Interviewer: A phenylalanine sits on a helix of our target, a tyrosine specific protein phosphatases domain-containing protein from a Xanthomonadales bacterium.

The target sequence is: MINASYNSDMLFLHKQWDKSVFQYNLNVGSITMMPKPPAGKQLSNFIQYLVSRKIHTVVSLLQFDEVHSFSLTSEGSVCESAGVEFINFPIQDHGVPQFFLPFNQLISTLFNSINAGENIAIHCYAGIGRTGLIAASILIKQGMDVDTALVKLSKTRGLRVPETIGQIAWLHRHASELSK

The starting minibinder is: MTEEEKEKELYELFKELFRLREEMVRNRYDGRKLARIYEIARRISEISGKRLNPYYRVSRNGRFEMTLFFQ

Predicted structure:
């Protein structure tokens, strides 16, 4: 009885969350763009939802003060307990990576995971600007030109990603180095 | 707060942060130690006026890596 009610509530939540996550499939593996997870008691339920979608890695782009303000300091622990790899790579809201080398290392790590058939979920606050920048960087490393990557990701997300002219310009400036 | 007081507190804060990071790198991820690192990084940012944003990774098996940089 209790399990049936819990499962029915979870199925409803999963259907709602299906509307807020945006999966882009590659030849193998996938990239999911999403807004920040729910905080508090629902965080573990949301991470289990991502497990049900076979997400292997969650990447948070939130700055540490955003993590605190949004009550997400336990996201890494919840991911680890669920068998999900967690990466926090802070990028300033509406901004770009400050240092290219550590960013490129992150993209290489994610590229290798995807090429091994793994599924990555990436979030910031809304799952548009900073998230779109990471997703685009991965596609560029896969060999896609910048404009094509942005068109495909924007179609998947349902609106233009990334958010700002500065983020788009950053991708063009670094496309050659990302492709290596 | 005087410059000497800032320097002394920053030294102790970085010392504690590196100790916690090394414990997790050597052994494994610990959510309570990470929460303490968040508090330390917040205090360092308040004192220094620069935002310290740790980049970190927690692997499925609990392996931990962290890089520190100012933004």
């Amino acid at each position: 009885m209790i399990n049936a009610s819990y499962n029915s509530d979870m199925l409803f939540l999963h259907k709602q969350w299906d509307k807020s996550v945006f999966q882009y499939n590659l030849n193998v593996g996938s990239i999911t763009m999403m807004p920040k997870p729910p905080a508090g008691k629902q965080l573990s339920n949301f991470i289990q939802y991502l497990v049900s979608r076979k997400i292997h890695t969650v990447v948070s782009l939130l700055q540490f003060d955003e993590v605190h303000s949004f009550s997400l300091t336990s996201e890494g622990s919840v991911c680890e307990s669920a068998g999900v790899e967690f990466i926090n790579f802070p990028i300033q809201d509406h901004g770009v990576p400050q240092f290219f080398l550590p960013f490129n290392q992150l993209i290489s790590t994610l590229f290798n995971s995807i090429n091994a058939g793994e599924n990555i979920a990436i979030h910031c606050y809304a799952g548009i600007g900073r998230t779109g920048l990471i997703a685009a960087s991965i596609l560029i490393k896969q060999g896609m030109d910048v404009d094509t990557a942005l068109v495909k990701l924007s179609k998947t997300r349902g609106l233009r990603v990334p958010e700002t002219i500065g983020q788009i310009a950053w991708l063009h400036r670094h496309a050659s180095e990302l492709s290596k | 707060m005087t410059e000497e007081e800032k320097e002394k507190e920053l030294y102790e804060l970085f010392k504690e942060l590196f100790r916690l990071r090394e414990e997790m790198v050597r052994n494994r991820y610990d959510g309570r130690k990470l929460a303490r690192i968040y508090e330390i990084a917040r205090r360092i940012s308040e004192i220094s006026g620069k935002r310290l944003n740790p980049y970190y990774r927690v692997s499925r098996n609990g392996r931990f890596e962290m890089t520190l940089f100012f933004q």

How do they meet?

Designer: Binder Tyr38 rests against that residue, target Phe64, while the binder's first strand pairs with the target backbone at Phe86 and Asn88. Every structure and binding effect here is computed, not measured.

Interviewer: Each round edits the working design, the best binder so far. Q71S shortens a loop glutamine that hydrogen-bonds to target Gln63 and touches Gln98. Is binding preserved?

Designer: No, predicted binding is reduced. Serine keeps the Gln98 contact but loses the hydrogen bond, probably for lack of reach. Glutamine stays.

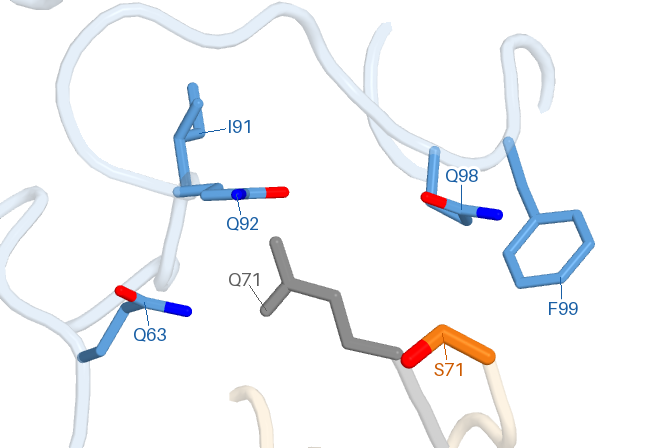
Q71S near target Gln63 and Gln98, with the old side chain gray, the new orange and target residues blue. Dashes in these pictures mark polar contacts in a single prediction; the discussion ignores those that don't recur across predictions.

Interviewer: G62E replaces a second-strand glycine that grazes target Glu80. Helps, hurts, or neutral?

Designer: It hurts badly in the prediction, and is dropped. No reliable pose emerges; crowding or repulsion between the glutamates could be responsible.

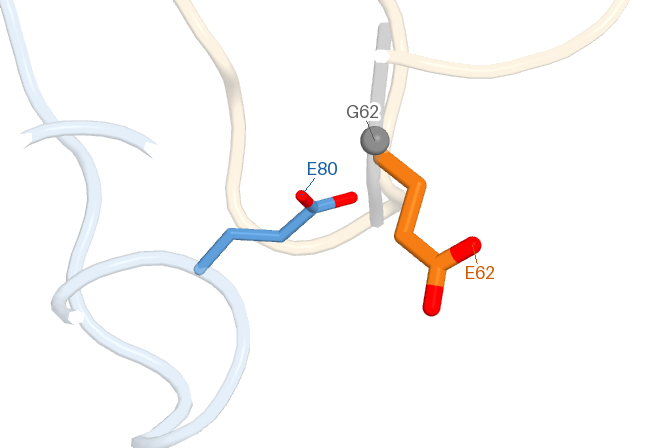
G62E beside target Glu80.

Interviewer: F70W enlarges a second-strand phenylalanine that skims target Gln98 and Phe99. Favourable or unfavourable?

Designer: Unfavourable, as modelled, so phenylalanine remains. Tryptophan touches both just as lightly, leaving the decline unexplained.

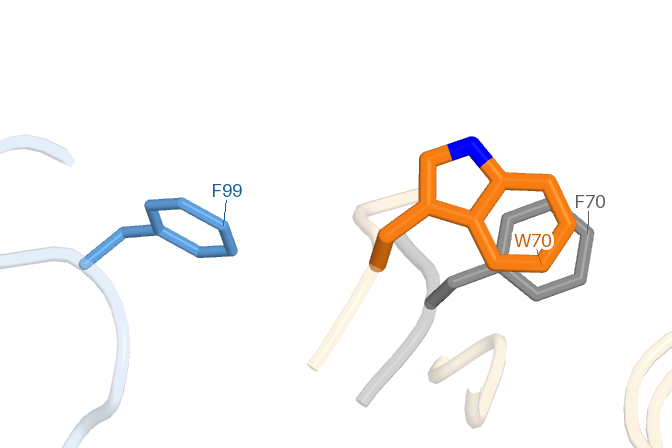
F70W beside target Phe99.

Interviewer: Take R57M/F69R/F70M. Binder Arg57 lies against target Glu85 and Ile87, forming a salt bridge with the glutamate; binder Phe69 leans on target Phe99, which binder Phe70 skims. Does binding hold?

Designer: No, it's predicted to weaken, and none is kept. The salt bridge disappears, position 69 hardly reaches Phe99, and position 70 has no lasting contact. Any of these could contribute.

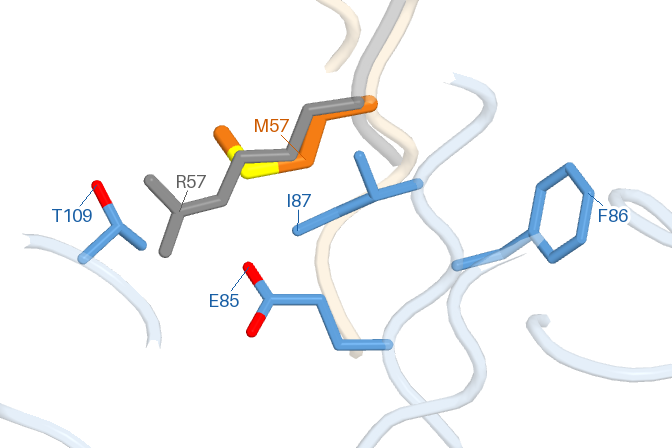
R57M near target Glu85 and Ile87.

Interviewer: Rate R60L. This loop arginine pairs with target Glu118, hydrogen-bonds to the His56 backbone, and covers Gly83, Val84 and Glu85.

Designer: It hurts computed binding, so arginine stays. Leucine retains the packing but neither polar link. New hydrogen bonds from the binder backbone to target Glu80 and Gln98 apparently cannot compensate.

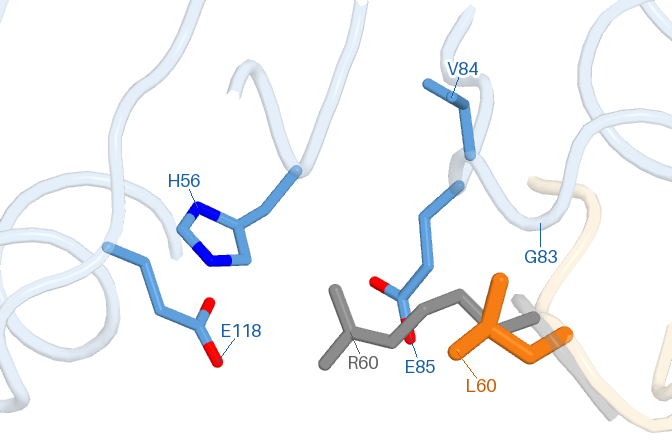
R60L near target His56, Glu85 and Glu118.

Interviewer: Y29N replaces a loop tyrosine lying across target Gly76, Ser77 and Glu80, hydrogen-bonded to the serine's side chain and backbone. Is that favourable?

Designer: It's predicted to be strongly unfavourable, and is discarded. The binder cannot be placed with confidence. Asparagine may be too small and polar to cover this helical patch.

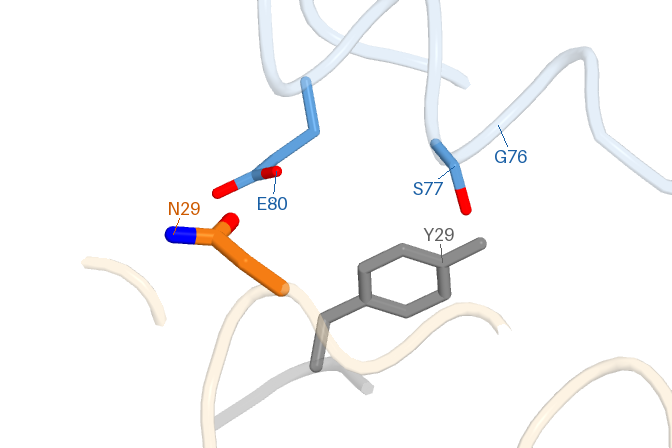
Y29N laid onto the earlier design's pose, beside target Gly76, Ser77 and Glu80.

Interviewer: Y38H/Y55V/Y56N removes three tyrosines. The first touches target Phe64, Val67 and Thr73, the second Ile87 and Phe89, the third Phe86 and Asn88. Is binding preserved?

Designer: No, modelled binding falls, so the tyrosines remain. Backbone pairing with Asn88 survives, but each smaller side chain loses packing, and binder Tyr29 trades its bonds to target Ser77 for one to Thr73. Reduced coverage is plausible, though no swap is isolated.

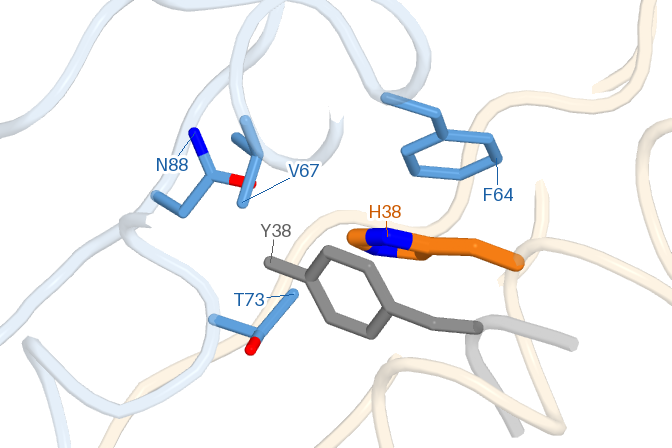
Y38H near target Phe64, Val67 and Thr73.

Interviewer: Y29F removes the hydroxyl from the tyrosine on target Gly76, Ser77 and Glu80. Helps, hurts, or neutral?

Designer: It helps predicted binding and joins the working design. The ring keeps its packing without the Ser77 hydrogen bonds, and binder Phe70 gains a backbone bond to target Gln98. Alongside the asparagine result, this suggests the ring is what matters.

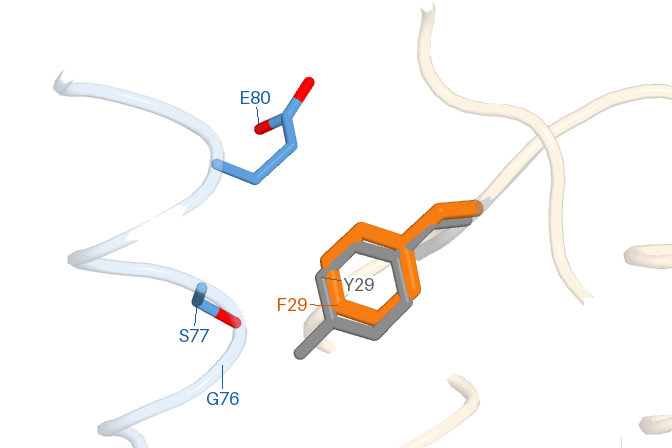
Y29F beside target Gly76, Ser77 and Glu80.

Interviewer: R51W replaces a loop arginine salt-bridged to target Asp65. Favourable or unfavourable?

Designer: Unfavourable by prediction, so arginine stays. Tryptophan settles against target Phe64 and Asp65, seemingly a poor exchange for the charge pair.

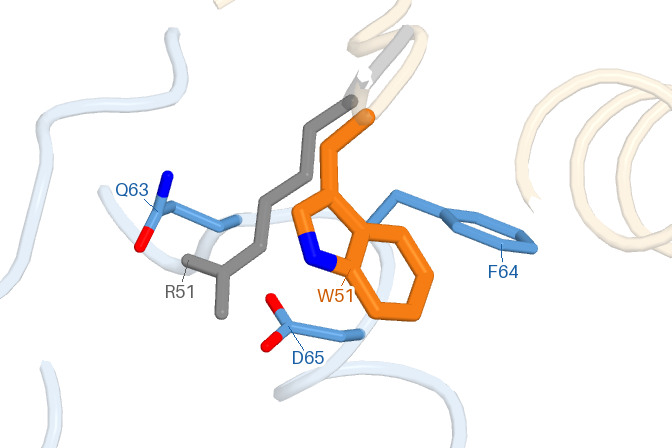
R51W near target Phe64 and Asp65.

Interviewer: Consider F29N/L52I/F70M. Binder Phe29 covers the target's Ser77 patch, Leu52 brushes target Phe64, and Phe70 has its backbone bond to target Gln98. Does binding survive?

Designer: Predicted binding drops sharply, and all three are discarded. There is no dependable pose to inspect. Losing the ring at 29 is my suspect, since asparagine there was damaging alone.

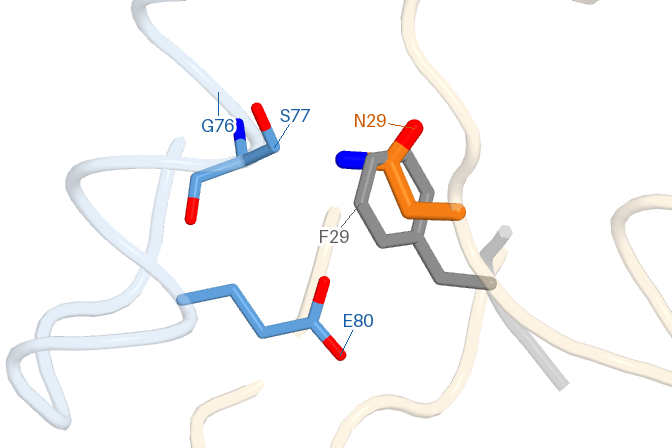
F29N beside target Gly76, Ser77 and Glu80.

Interviewer: Rate A41L/R42P/Y55K. On the binder's second helix, Ala41 grazes target Phe64, while Arg42 touches it and hydrogen-bonds to target His68. Binder Tyr55 rests on target Phe89.

Designer: Neutral, as computed, so none carries forward. Leucine and proline meet target Phe64, and lysine reaches Phe89 and Pro90, but the His68 contact goes, as does binder Phe70's backbone bond. Gains and losses may cancel, and proline can strain a helix.

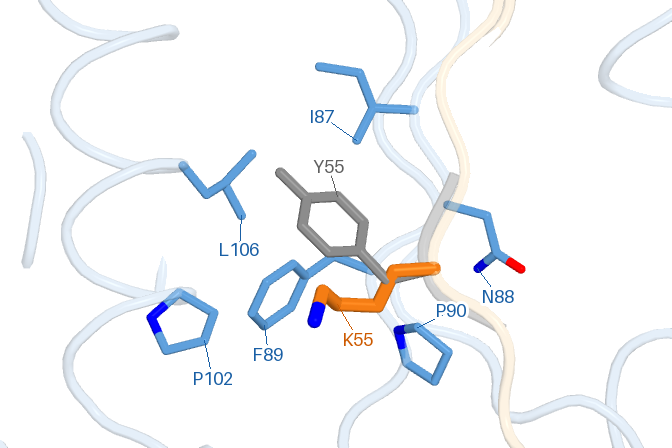
Y55K near target Phe89 and Pro90.

Interviewer: N53V replaces a first-strand asparagine that hydrogen-bonds to the target's Phe64 backbone and touches Pro90. Is it favourable?

Designer: Strongly unfavourable in the model, so asparagine stays. Valine contacts target Phe99 instead, and binder Arg51 loses its salt bridge. Valine's side chain cannot hydrogen-bond, which probably lets the interface shift.

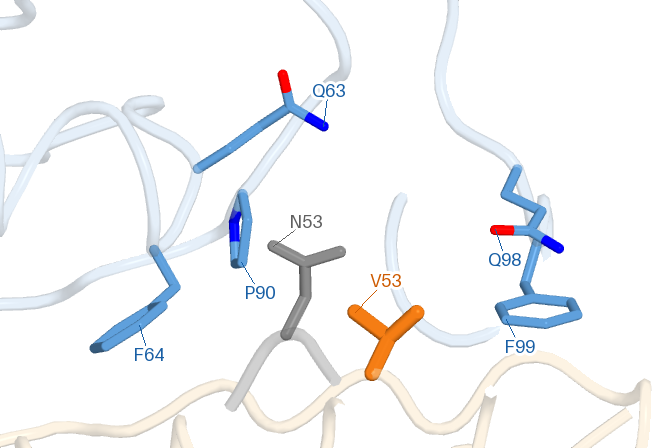
N53V near target Phe64, Pro90 and Phe99.

Interviewer: A41I enlarges the alanine that scarcely reaches target Phe64. Is binding preserved?

Designer: Preserved and greatly improved, by prediction, so it enters the working design. Isoleucine presses against Phe64, probably filling a hydrophobic gap. Binder Phe69 gains packing with target Phe89 and Pro90, although binder Gln71 loses its bond to target Gln63.

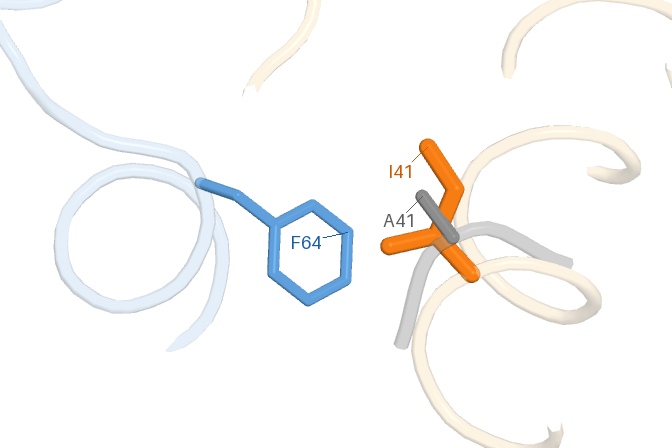
A41I beside target Phe64.

Interviewer: S59T adds a methyl to a first-strand serine in faint contact with target Glu80 and Glu85. Helps, hurts, or neutral?

Designer: Neutral for expected binding, and serine stays. Threonine is equally peripheral, which may explain it, although binder Arg60 loses packing against target Glu85.

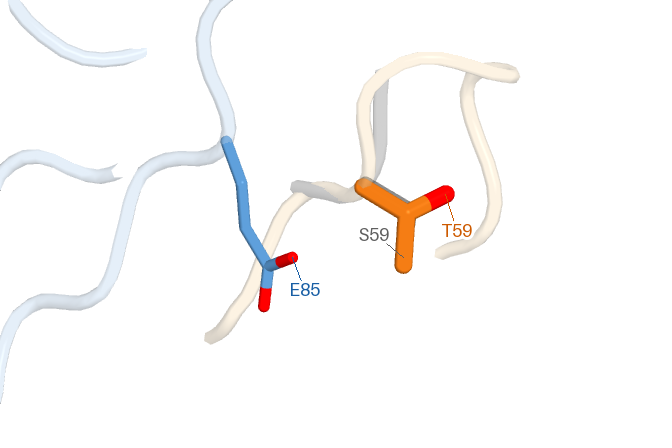
S59T beside target Glu85.

Interviewer: In L34M/P54A/Q71S, the helix leucine brushes target Thr73, the strand proline rests on target Phe64, and the glutamine now only skims target Gln63 and Gln98. Favourable or unfavourable?

Designer: Favourable, as predicted, and all three are kept. Methionine reaches target Phe64, alanine still touches it, and binder Asn53 now packs there too, though Arg42 no longer does. A better fit around that ring may help, but no single swap can take credit. Serine, still in light contact, may cost less than in round one because the hydrogen bond is already gone.

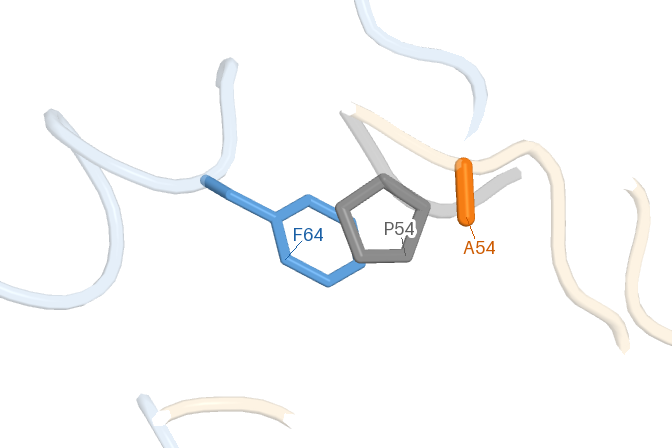
P54A beside target Phe64.

Interviewer: Which design comes out best overall?

Designer: The one carrying Y29F/L34M/A41I/P54A/Q71S, with a confidently modelled interface and far better predicted binding than the start.

Its sequence is: MTEEEKEKELYELFKELFRLREEMVRNRFDGRKMARIYEIIRRISEISGKRLNAYYRVSRNGRFEMTLFFS

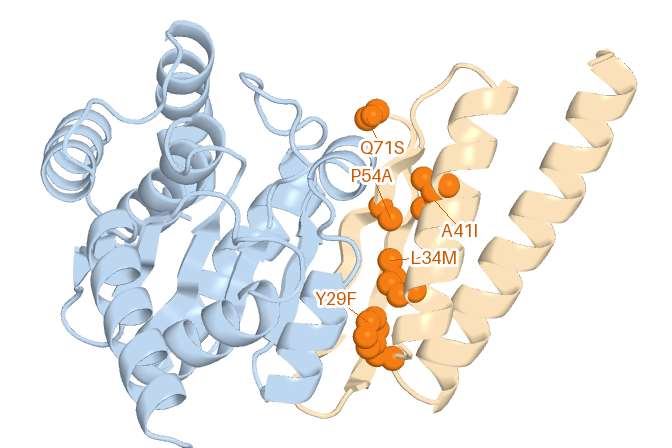
The whole final complex, with the target pale blue, the binder pale orange and side chains that differ from the start as orange spheres.

Interviewer: What does this target want from a binder?

Designer: The predictions favour hydrophobic side chains around target Phe64, most clearly isoleucine at binder position 41 and possibly methionine at 34. They favour an aromatic ring at 29, preferably without the hydroxyl, and tyrosines at 38, 55 and 56, judged as a group, with the first strand paired to target Phe86 and Asn88.

They also favour specific polar anchors on the binder: Asn53 for the target's Phe64 backbone, Arg51 for target Asp65, Arg60 for target Glu118 and His56, and perhaps Arg57 for target Glu85. They argue against trading those anchors for hydrophobic side chains, shrinking position 29 to asparagine, enlarging 70 to tryptophan, or putting glutamate at 62 beside target Glu80.